User: An aspartate sits beside a largely nonpolar patch on my target, the endonuclease subunit of the Holliday junction resolvasome RuvABC from Bradyrhizobium. How does my nanobody meet this surface?

Target: MTNDHRSLLVLSIYLNTRGFAFVVFEGQLSPYDWGIRETRGPRKGKRCLPRISQVIDRYAPDVLVIQDTSEQGTRRAGWISKLNGSIAGLAKDRAIPVCAYSRDQVRRALECYGCPNKQGLAEVIAKHIPAFEQYVPPPRKPWMSEDRRMGLFDAAALALLFFQSADTSAR

Starting nanobody: EVQLVESGGGLVQPGRSLTLSCAASGFTLSDALVGWYRQAPGKQRELVAAIFGSLAFYADSVKGRFTISRDNAKNSIYLQMNSLRPEDTALYYCAALDPSAGVYYWGQGTQVTVSS

Structure prediction before any mutation:
Amino acid sequence: MTNDHRSLLVLSIYLNTRGFAFVVFEGQLSPYDWGIRETRGPRKGKRCLPRISQVIDRYAPDVLVIQDTSEQGTRRAGWISKLNGSIAGLAKDRAIPVCAYSRDQVRRALECYGCPNKQGLAEVIAKHIPAFEQYVPPPRKPWMSEDRRMGLFDAAALALLFFQSADTSAR
Amino acid sequence: EVQLVESGGGLVQPGRSLTLSCAASGFTLSDALVGWYRQAPGKQRELVAAIFGSLAFYADSVKGRFTISRDNAKNSIYLQMNSLRPEDTALYYCAALDPSAGVYYWGQGTQVTVSS
């Protein structure tokens, strides 16, 4: 297999308390591959990092898109924030440019889709990316934790923001 | 045939500025992912800055000091390097991913030396 004749590959990675989700886009709105990887037990950050490194090496993306957690300062995100920094380090070692977006940046950018919540966002993304339709979780009741599949749509949202932010060169 | 030609390197004192240029022929840079990379002796090649569409990317070590830009009319990419430090001494390469061909092209490199 040769990688010499491919479109721009954009890998987005979204971290949460269960592990991580990723999407590989081959151009705008064209997912090439994706996955949800749960990690259980102690030292989740250290256990996630080798799996994330394998994903980066497998796809050799031209751009990596991650969440910017440094501005949020949440205590629940301690190991996630450290892991996010380590992911940026993996990209640096491979000379891969990294784009990082805060939760507020993603939320504001996606308001143009008319999405009042994460469920609405997942449904809109699935409408534009039919391959993701089967992953749309059922509506969450107030007492339920977030469905594991939601991370896929969070990762997709990061990549869509990247493409939206880049798309003004035609002027 | 696709070519990337860097220019603008040289010997400068710490704190001074240089502008690197990368001119492309044989393909159009406007929609390409284009980057400046550097390699110092005994060190691994590293990304310095990249540009894709309206987005610019910078290594942490150069943020606030270096600025990447594109001039579509000249089919060229520039790196403005301000407040240069001895640690910036390296061979600087331009590289571009041509989205239509799906391959990376590399220039020959231009030397930047920051020394008293």
């Amino acid at each position: 297999m040769t990688n010499d004749h491919r479109s721009l590959l954009v890998l987005s990675i979204y971290l949460n308390t269960r592990g991580f989700a990723f999407v590989v886009f081959e151009g705008q709105l064209s997912p090439y591959d994706w996955g949800i990887r749960e990690t259980r037990g102690p030292r989740k950050g250290k256990r996630c990092l080798p799996r994330i490194s394998q994903v980066i090496d497998r796809y050799a993306p031209d751009v990596l898109v991650i969440q910017d957690t440094s501005e949020q300062g949440t205590r629940r995100a301690g190991w996630i924030s450290k892991l996010n920094g380590s992911i940026a380090g993996l990209a640096k070692d491979r000379a891969i440019p990294v784009c990082a977006y805060s939760r507020d940046q993603v939320r504001r950018a996606l308001e143009c889709y008319g999405c009042p919540n994460k469920q609405g966002l997942a449904e809109v993304i699935a409408k534009h990316i039919p391959a993701f339709e089967q992953y749309v979780p059922p509506p969450r009741k107030p007492w339920m934790s977030e469905d594991r599949r939601m991370g896929l749509f969070d990762a997709a949202a990061l990549a869509l923001l990247f493409f939206q932010s880049a798309d003004t060169s035609a002027r | 045939e696709v070519q990337l030609v860097e220019s603008g390197g040289g010997l400068v004192q710490p704190g001074r500025s240089l502008t690197l240029s990368c001119a492309a022929s044989g393909f159009t840079l406007s929609d390409a992912l284009v980057g400046w990379y550097r390699q110092a002796p005994g060190k691994q090649r590293e990304l310095v800055a990249a540009i894709f569409g309206s987005l610019a990317f910078y290594a942490d070590s150069v943020k606030g000091r270096f600025t990447i830009s594109r001039d579509n009319a000249k089919n060229s990419i520039y790196l403005q390097m301000n407040s240069l430090r001895p640690e910036d001494t390296a061979l600087y390469y331009c590289a571009a991913l041509d989205p239509s061909a799906g391959v990376y092209y590399w220039g020959q490199g231009t030397q930047v030396t920051v020394s008293s």

Reply: All structures and binding outcomes here come from prediction, and none is measured. The aspartate is target D62. Binder L33 and L97 rest against it and target L8, while binder Y104 hydrogen-bonds to it. Binder F52, L55 and F57, in CDR2, gather around target F162, and the nanobody's framework meets target D93, A95 and P97.

User: What does the substitution L55N do in CDR2?

Reply: Computed binding goes down sharply. The leucine lies against F162, S165 and A166 on a target helix, whereas the asparagine mutant has no reliable placement on the target. Asparagine is similar in size but polar, so it probably makes a poor cover for this mostly nonpolar spot. The starting sequence remains the working design.

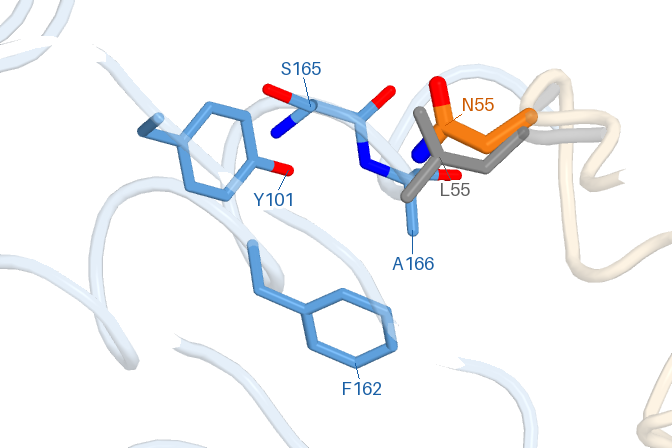
L55N overlaid on the earlier pose, with the old side chain gray, the new one orange, and target Y101, F162, S165 and A166 blue. Here and below, any dashes link polar atoms that lie close in one sampled model; a bond that most other predictions lack is treated as absent in the text.

User: How about S30R in CDR1?

Reply: This mutant ranks better and becomes the working design. The serine has no consistent contact with the target, and the arginine ends up near target R171. Two positive charges would ordinarily repel, so the contacts do not explain the gain.

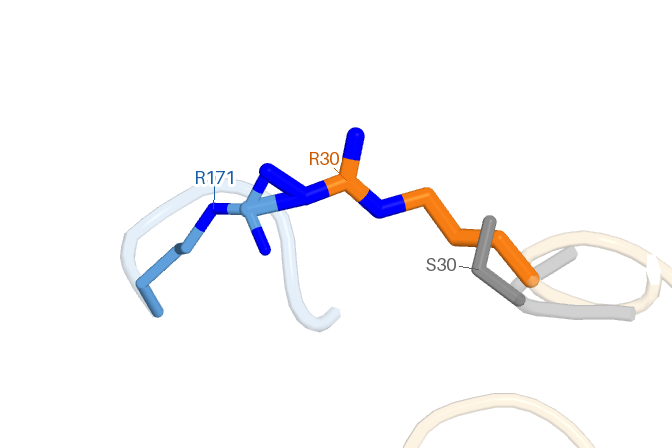
S30R shown with target R171.

User: What happens with Y104L in CDR3?

Reply: It is predicted to bind far worse, so Y104 stays. The tyrosine both leans on target D62 and hydrogen-bonds to it, and with leucine the binding arrangement becomes uncertain. Leucine's side chain cannot donate a hydrogen bond, which may leave the carboxylate short of a partner.

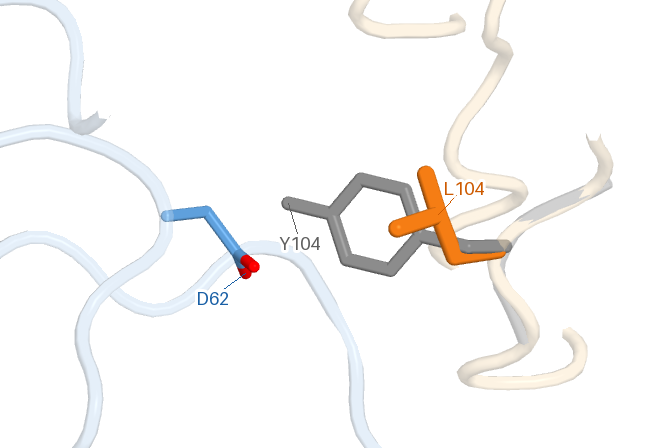
Y104L superimposed on the earlier pose, with target D62.

User: And L33W, back in CDR1?

Reply: That ranks far worse, and L33 is kept. The leucine fits against target L8 and D62, but the tryptophan mutant finds no convincing fit. Both side chains are hydrophobic, so a likely problem is that the double ring needs more room than this position offers.

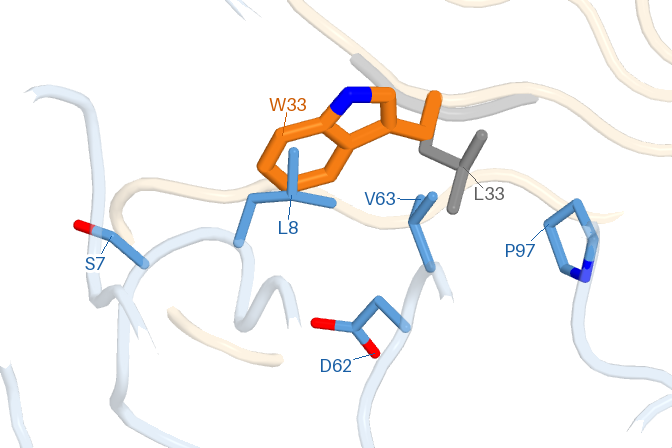
L33W overlaid on the earlier pose, with target S7, L8, D62, V63 and P97.

User: What comes of G53H in CDR2?

Reply: Computed binding drops steeply, so the glycine remains. It only grazes target A166 and T168, yet histidine leaves the complex without a dependable structure. The ring may crowd the target, or the loop may need a backbone shape that glycine adopts easily. Light contact does not necessarily mean spare room.

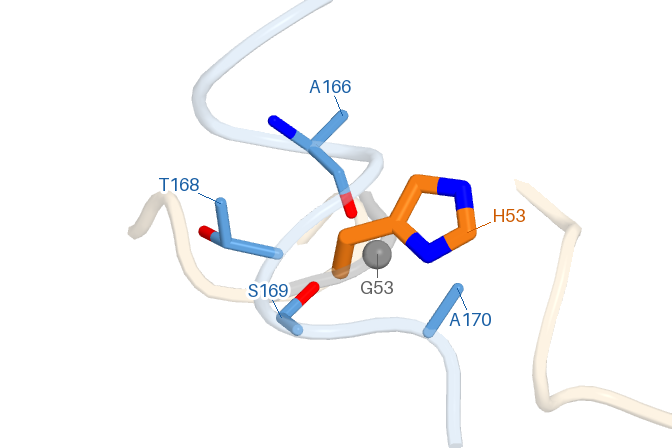
G53H shown with target A166, T168, S169 and A170.

User: How does L97V in CDR3 fare?

Reply: It ranks far worse and is set aside. Leucine touches both target L8 and D62, while valine, one carbon shorter, keeps only L8. This suggests that the position needs enough length to reach across to the aspartate.

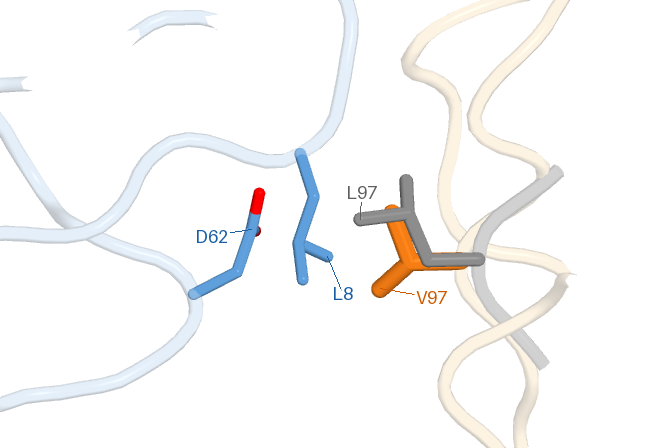
L97V shown with target L8 and D62.

User: What about another ring in CDR3, with Y104H?

Reply: The mutant is predicted to bind much worse. Tyrosine's contact and hydrogen bond with target D62 give way to an uncertain placement of the nanobody. Histidine can donate a hydrogen bond, but it is shorter and probably cannot put its donor where the tyrosine hydroxyl sits. The working design keeps Y104.

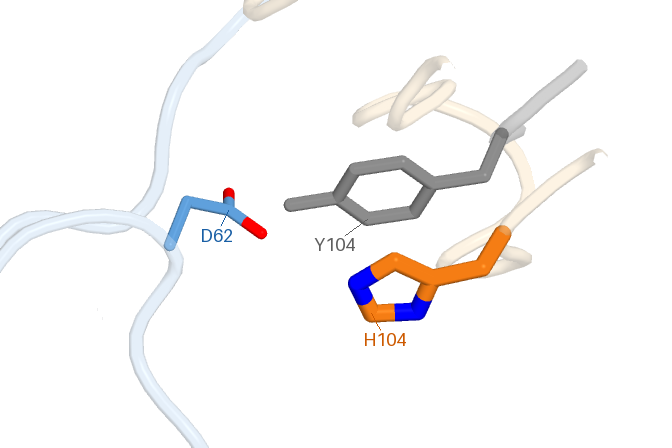
Y104H shown with target D62.

User: What does G102Y do in the same loop?

Reply: Computed binding goes down a long way, and G102 stays. The glycine's backbone hydrogen-bonds to the backbone of target R6. Tyrosine instead lies against target R6 and D62 and hydrogen-bonds to both. Those contacts look useful and do not account for the loss, though giving up the backbone pairing or glycine's flexibility might.

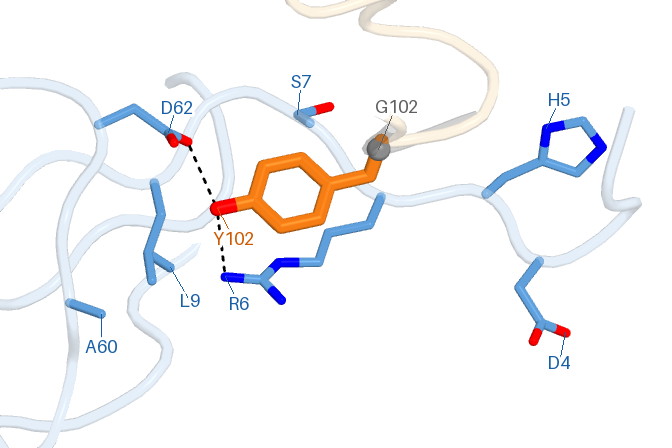
G102Y shown with target residues including H5, R6, S7 and D62.

User: Suppose L33Y in CDR1 and L97R in CDR3 come together?

Reply: The pair ranks far worse, so neither is carried forward. Both leucines sit against target L8 and D62, and the double mutant cannot be placed with confidence. Tyrosine may crowd position 33, as suspected for tryptophan, but this mutant cannot separate the effects of its substitutions.

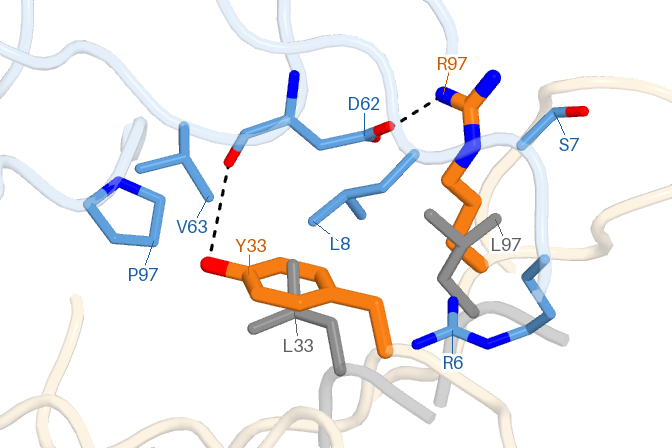
L33Y and L97R shown with target R6, S7, L8, D62, V63 and P97.

User: And G102A in CDR3?

Reply: It is predicted to bind far worse, leaving the working design unchanged. Alanine merely brushes target R6, and glycine's backbone hydrogen bond to it is gone. Since both a methyl group and a large ring lose that bond, the loop plausibly relies on a conformation that favors glycine.

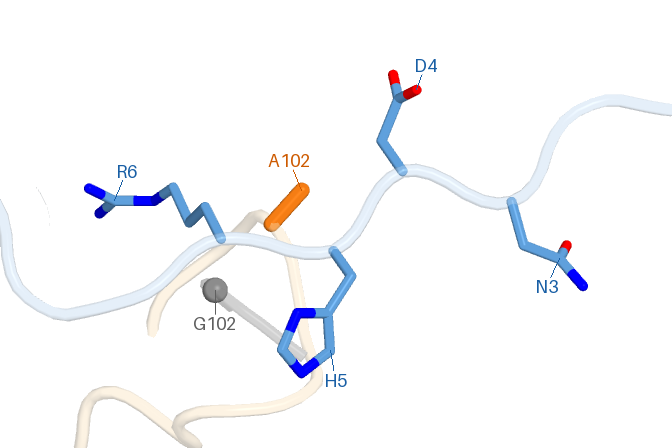
G102A shown with target N3, D4, H5 and R6.

User: What is the result of F52Y in CDR2?

Reply: Computed binding goes up, and Y52 joins R30 in the working design. Tyrosine covers target L8, F162 and A166 just as phenylalanine does. Elsewhere, binder S100 gains a hydrogen bond from its backbone to target H5. The added hydroxyl has no evident bonding partner on the target, so the benefit may be indirect, perhaps through a small shift in how the loops settle.

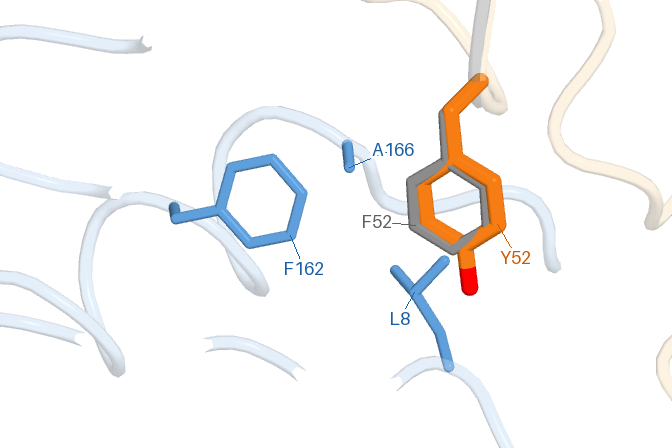
F52Y shown with target L8, F162 and A166.

User: How does Y104K in CDR3 compare?

Reply: It ranks much worse, and tyrosine is retained. Lysine could in principle pair with target D62, but it makes no lasting target contact, losing both tyrosine's packing and its hydrogen bond. Taken with leucine and histidine, this suggests a need for a rigid ring holding a donor at tyrosine's distance.

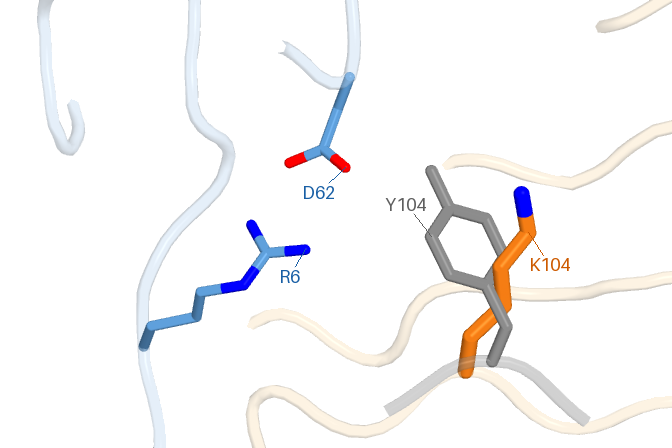
Y104K shown with target R6 and D62.

User: What if CDR2 takes Y52F and F57Y at once?

Reply: Computed binding falls sharply, and both substitutions are dropped. In the working design, Y52 covers target L8, F162 and A166, and F57 lies on target V63, P97, V98 and C99. The mutant has no trustworthy bound arrangement. It differs from the previous working design only by F57Y, which points to that substitution, perhaps because it pushes a hydroxyl into nonpolar surroundings.

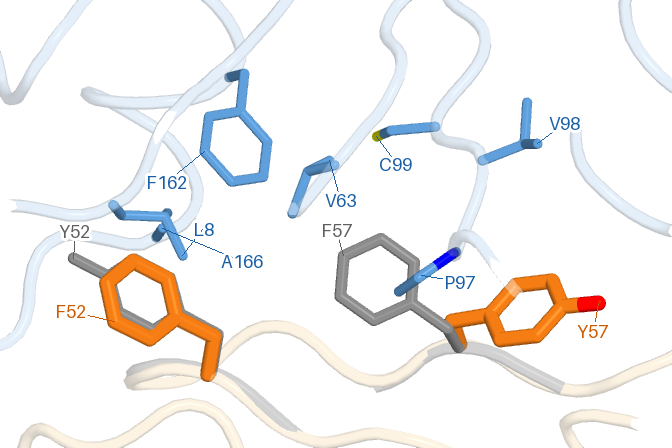
Y52F and F57Y overlaid on the earlier pose, with target L8, V63, P97, V98, C99, F162 and A166.

User: What about L55V in CDR2 with L97R in CDR3?

Reply: This mutant is predicted to bind better, and both substitutions enter the working design. V55 keeps leucine's contacts with target F162, S165 and A166. R97 still lies along target L8 and D62, but adds a salt bridge to D62 and hydrogen bonds to target N3 and the backbone of H5, R6 and S7. Binder F57 also picks up target F162, while binder S54 loses its hydrogen bond to the backbone of target S165.

Arginine's long stem seems to stand in for leucine while its charged tip finds polar partners, although neither substitution is tested alone. The result also makes L33Y the likelier problem in the earlier pairing with L97R.

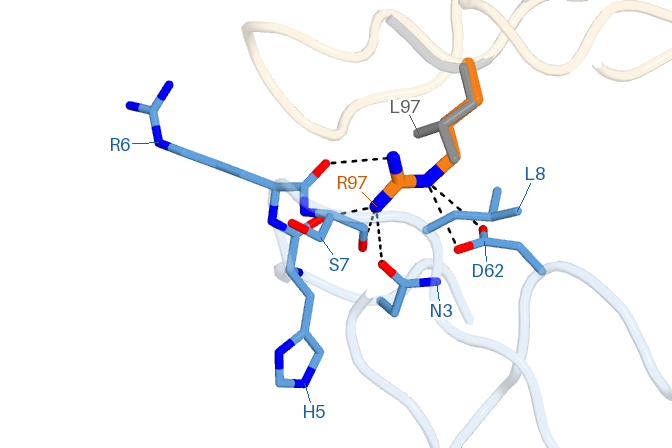
L97R shown with target N3, H5, R6, S7, L8 and D62.

User: Where does F57V in CDR2 land?

Reply: It ranks about the same, so the working design keeps F57. Valine holds on to target P97, V98 and C99 but loses V63 and F162, while binder L33 now reaches V63. That may compensate, and it appears that a smaller nonpolar side chain can serve here.

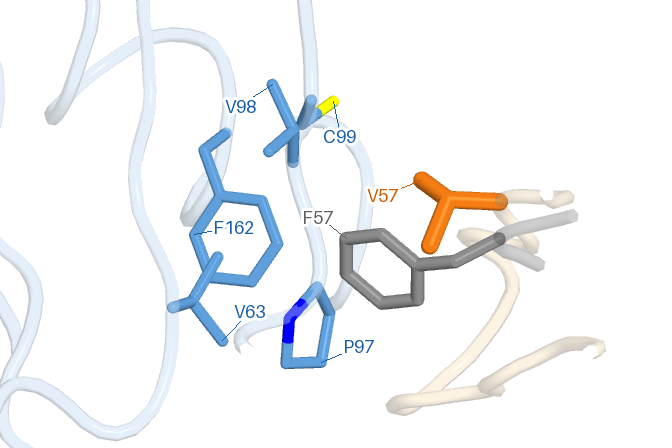
F57V shown with target V63, P97, V98, C99 and F162.

User: And Y52V in that loop?

Reply: Computed binding goes down, so Y52 stays. Valine retains target F162 but no longer reaches L8 or A166, and binder F57 loses touch with F162. Binder S54 also trades its backbone hydrogen bond with target A166 for a bond to the backbone of S165. An aromatic ring probably spans this patch in a way valine cannot.

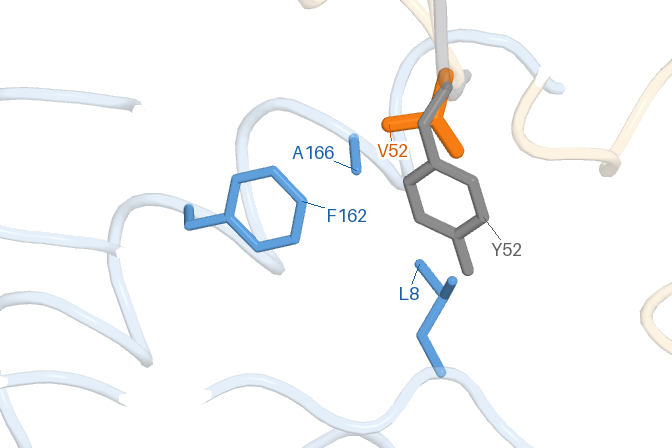
Y52V shown with target L8, F162 and A166.

User: Which design comes out best overall?

Reply: The one carrying S30R, F52Y, L55V and L97R. It ranks far better than the start, and its interface is predicted with confidence.

Final nanobody: EVQLVESGGGLVQPGRSLTLSCAASGFTLRDALVGWYRQAPGKQRELVAAIYGSVAFYADSVKGRFTISRDNAKNSIYLQMNSLRPEDTALYYCAARDPSAGVYYWGQGTQVTVSS

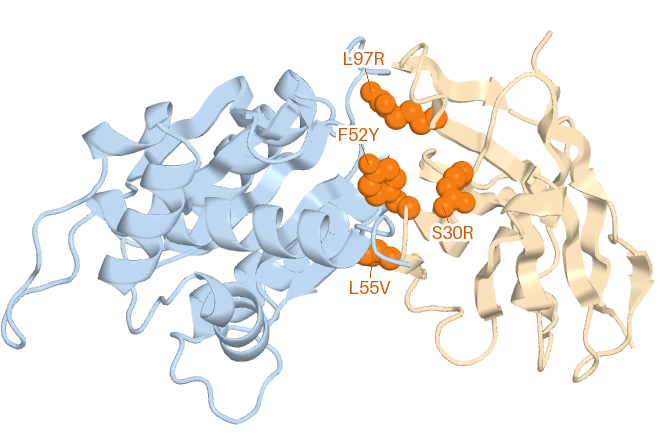
The whole final complex, with the target pale blue, the binder pale orange and the side chains that differ from the start as orange spheres.

User: So what does this target want from a binder?

Reply: Around target D62, the predictions favor close packing combined with well-placed polar groups. That means leucine at binder position 33, tyrosine at 104, and a side chain at 97 long enough to reach both target L8 and D62. Arginine does so while adding a salt bridge, though its gain is seen only alongside L55V.

Around target F162 and P97, they favor nonpolar cover: an aromatic ring at binder 52, preferably tyrosine, leucine or valine at 55, and phenylalanine or valine at 57. Framework Y37, Q44 and L47 complete the interface, but their preferences are untested. Arginine at binder 30 is favored for no clear structural reason.

The predictions argue against replacing binder G53, G102 or Y104, putting a large ring at 33, shortening 52 or 97 to valine, or introducing asparagine at 55 or, probably, a hydroxyl at 57.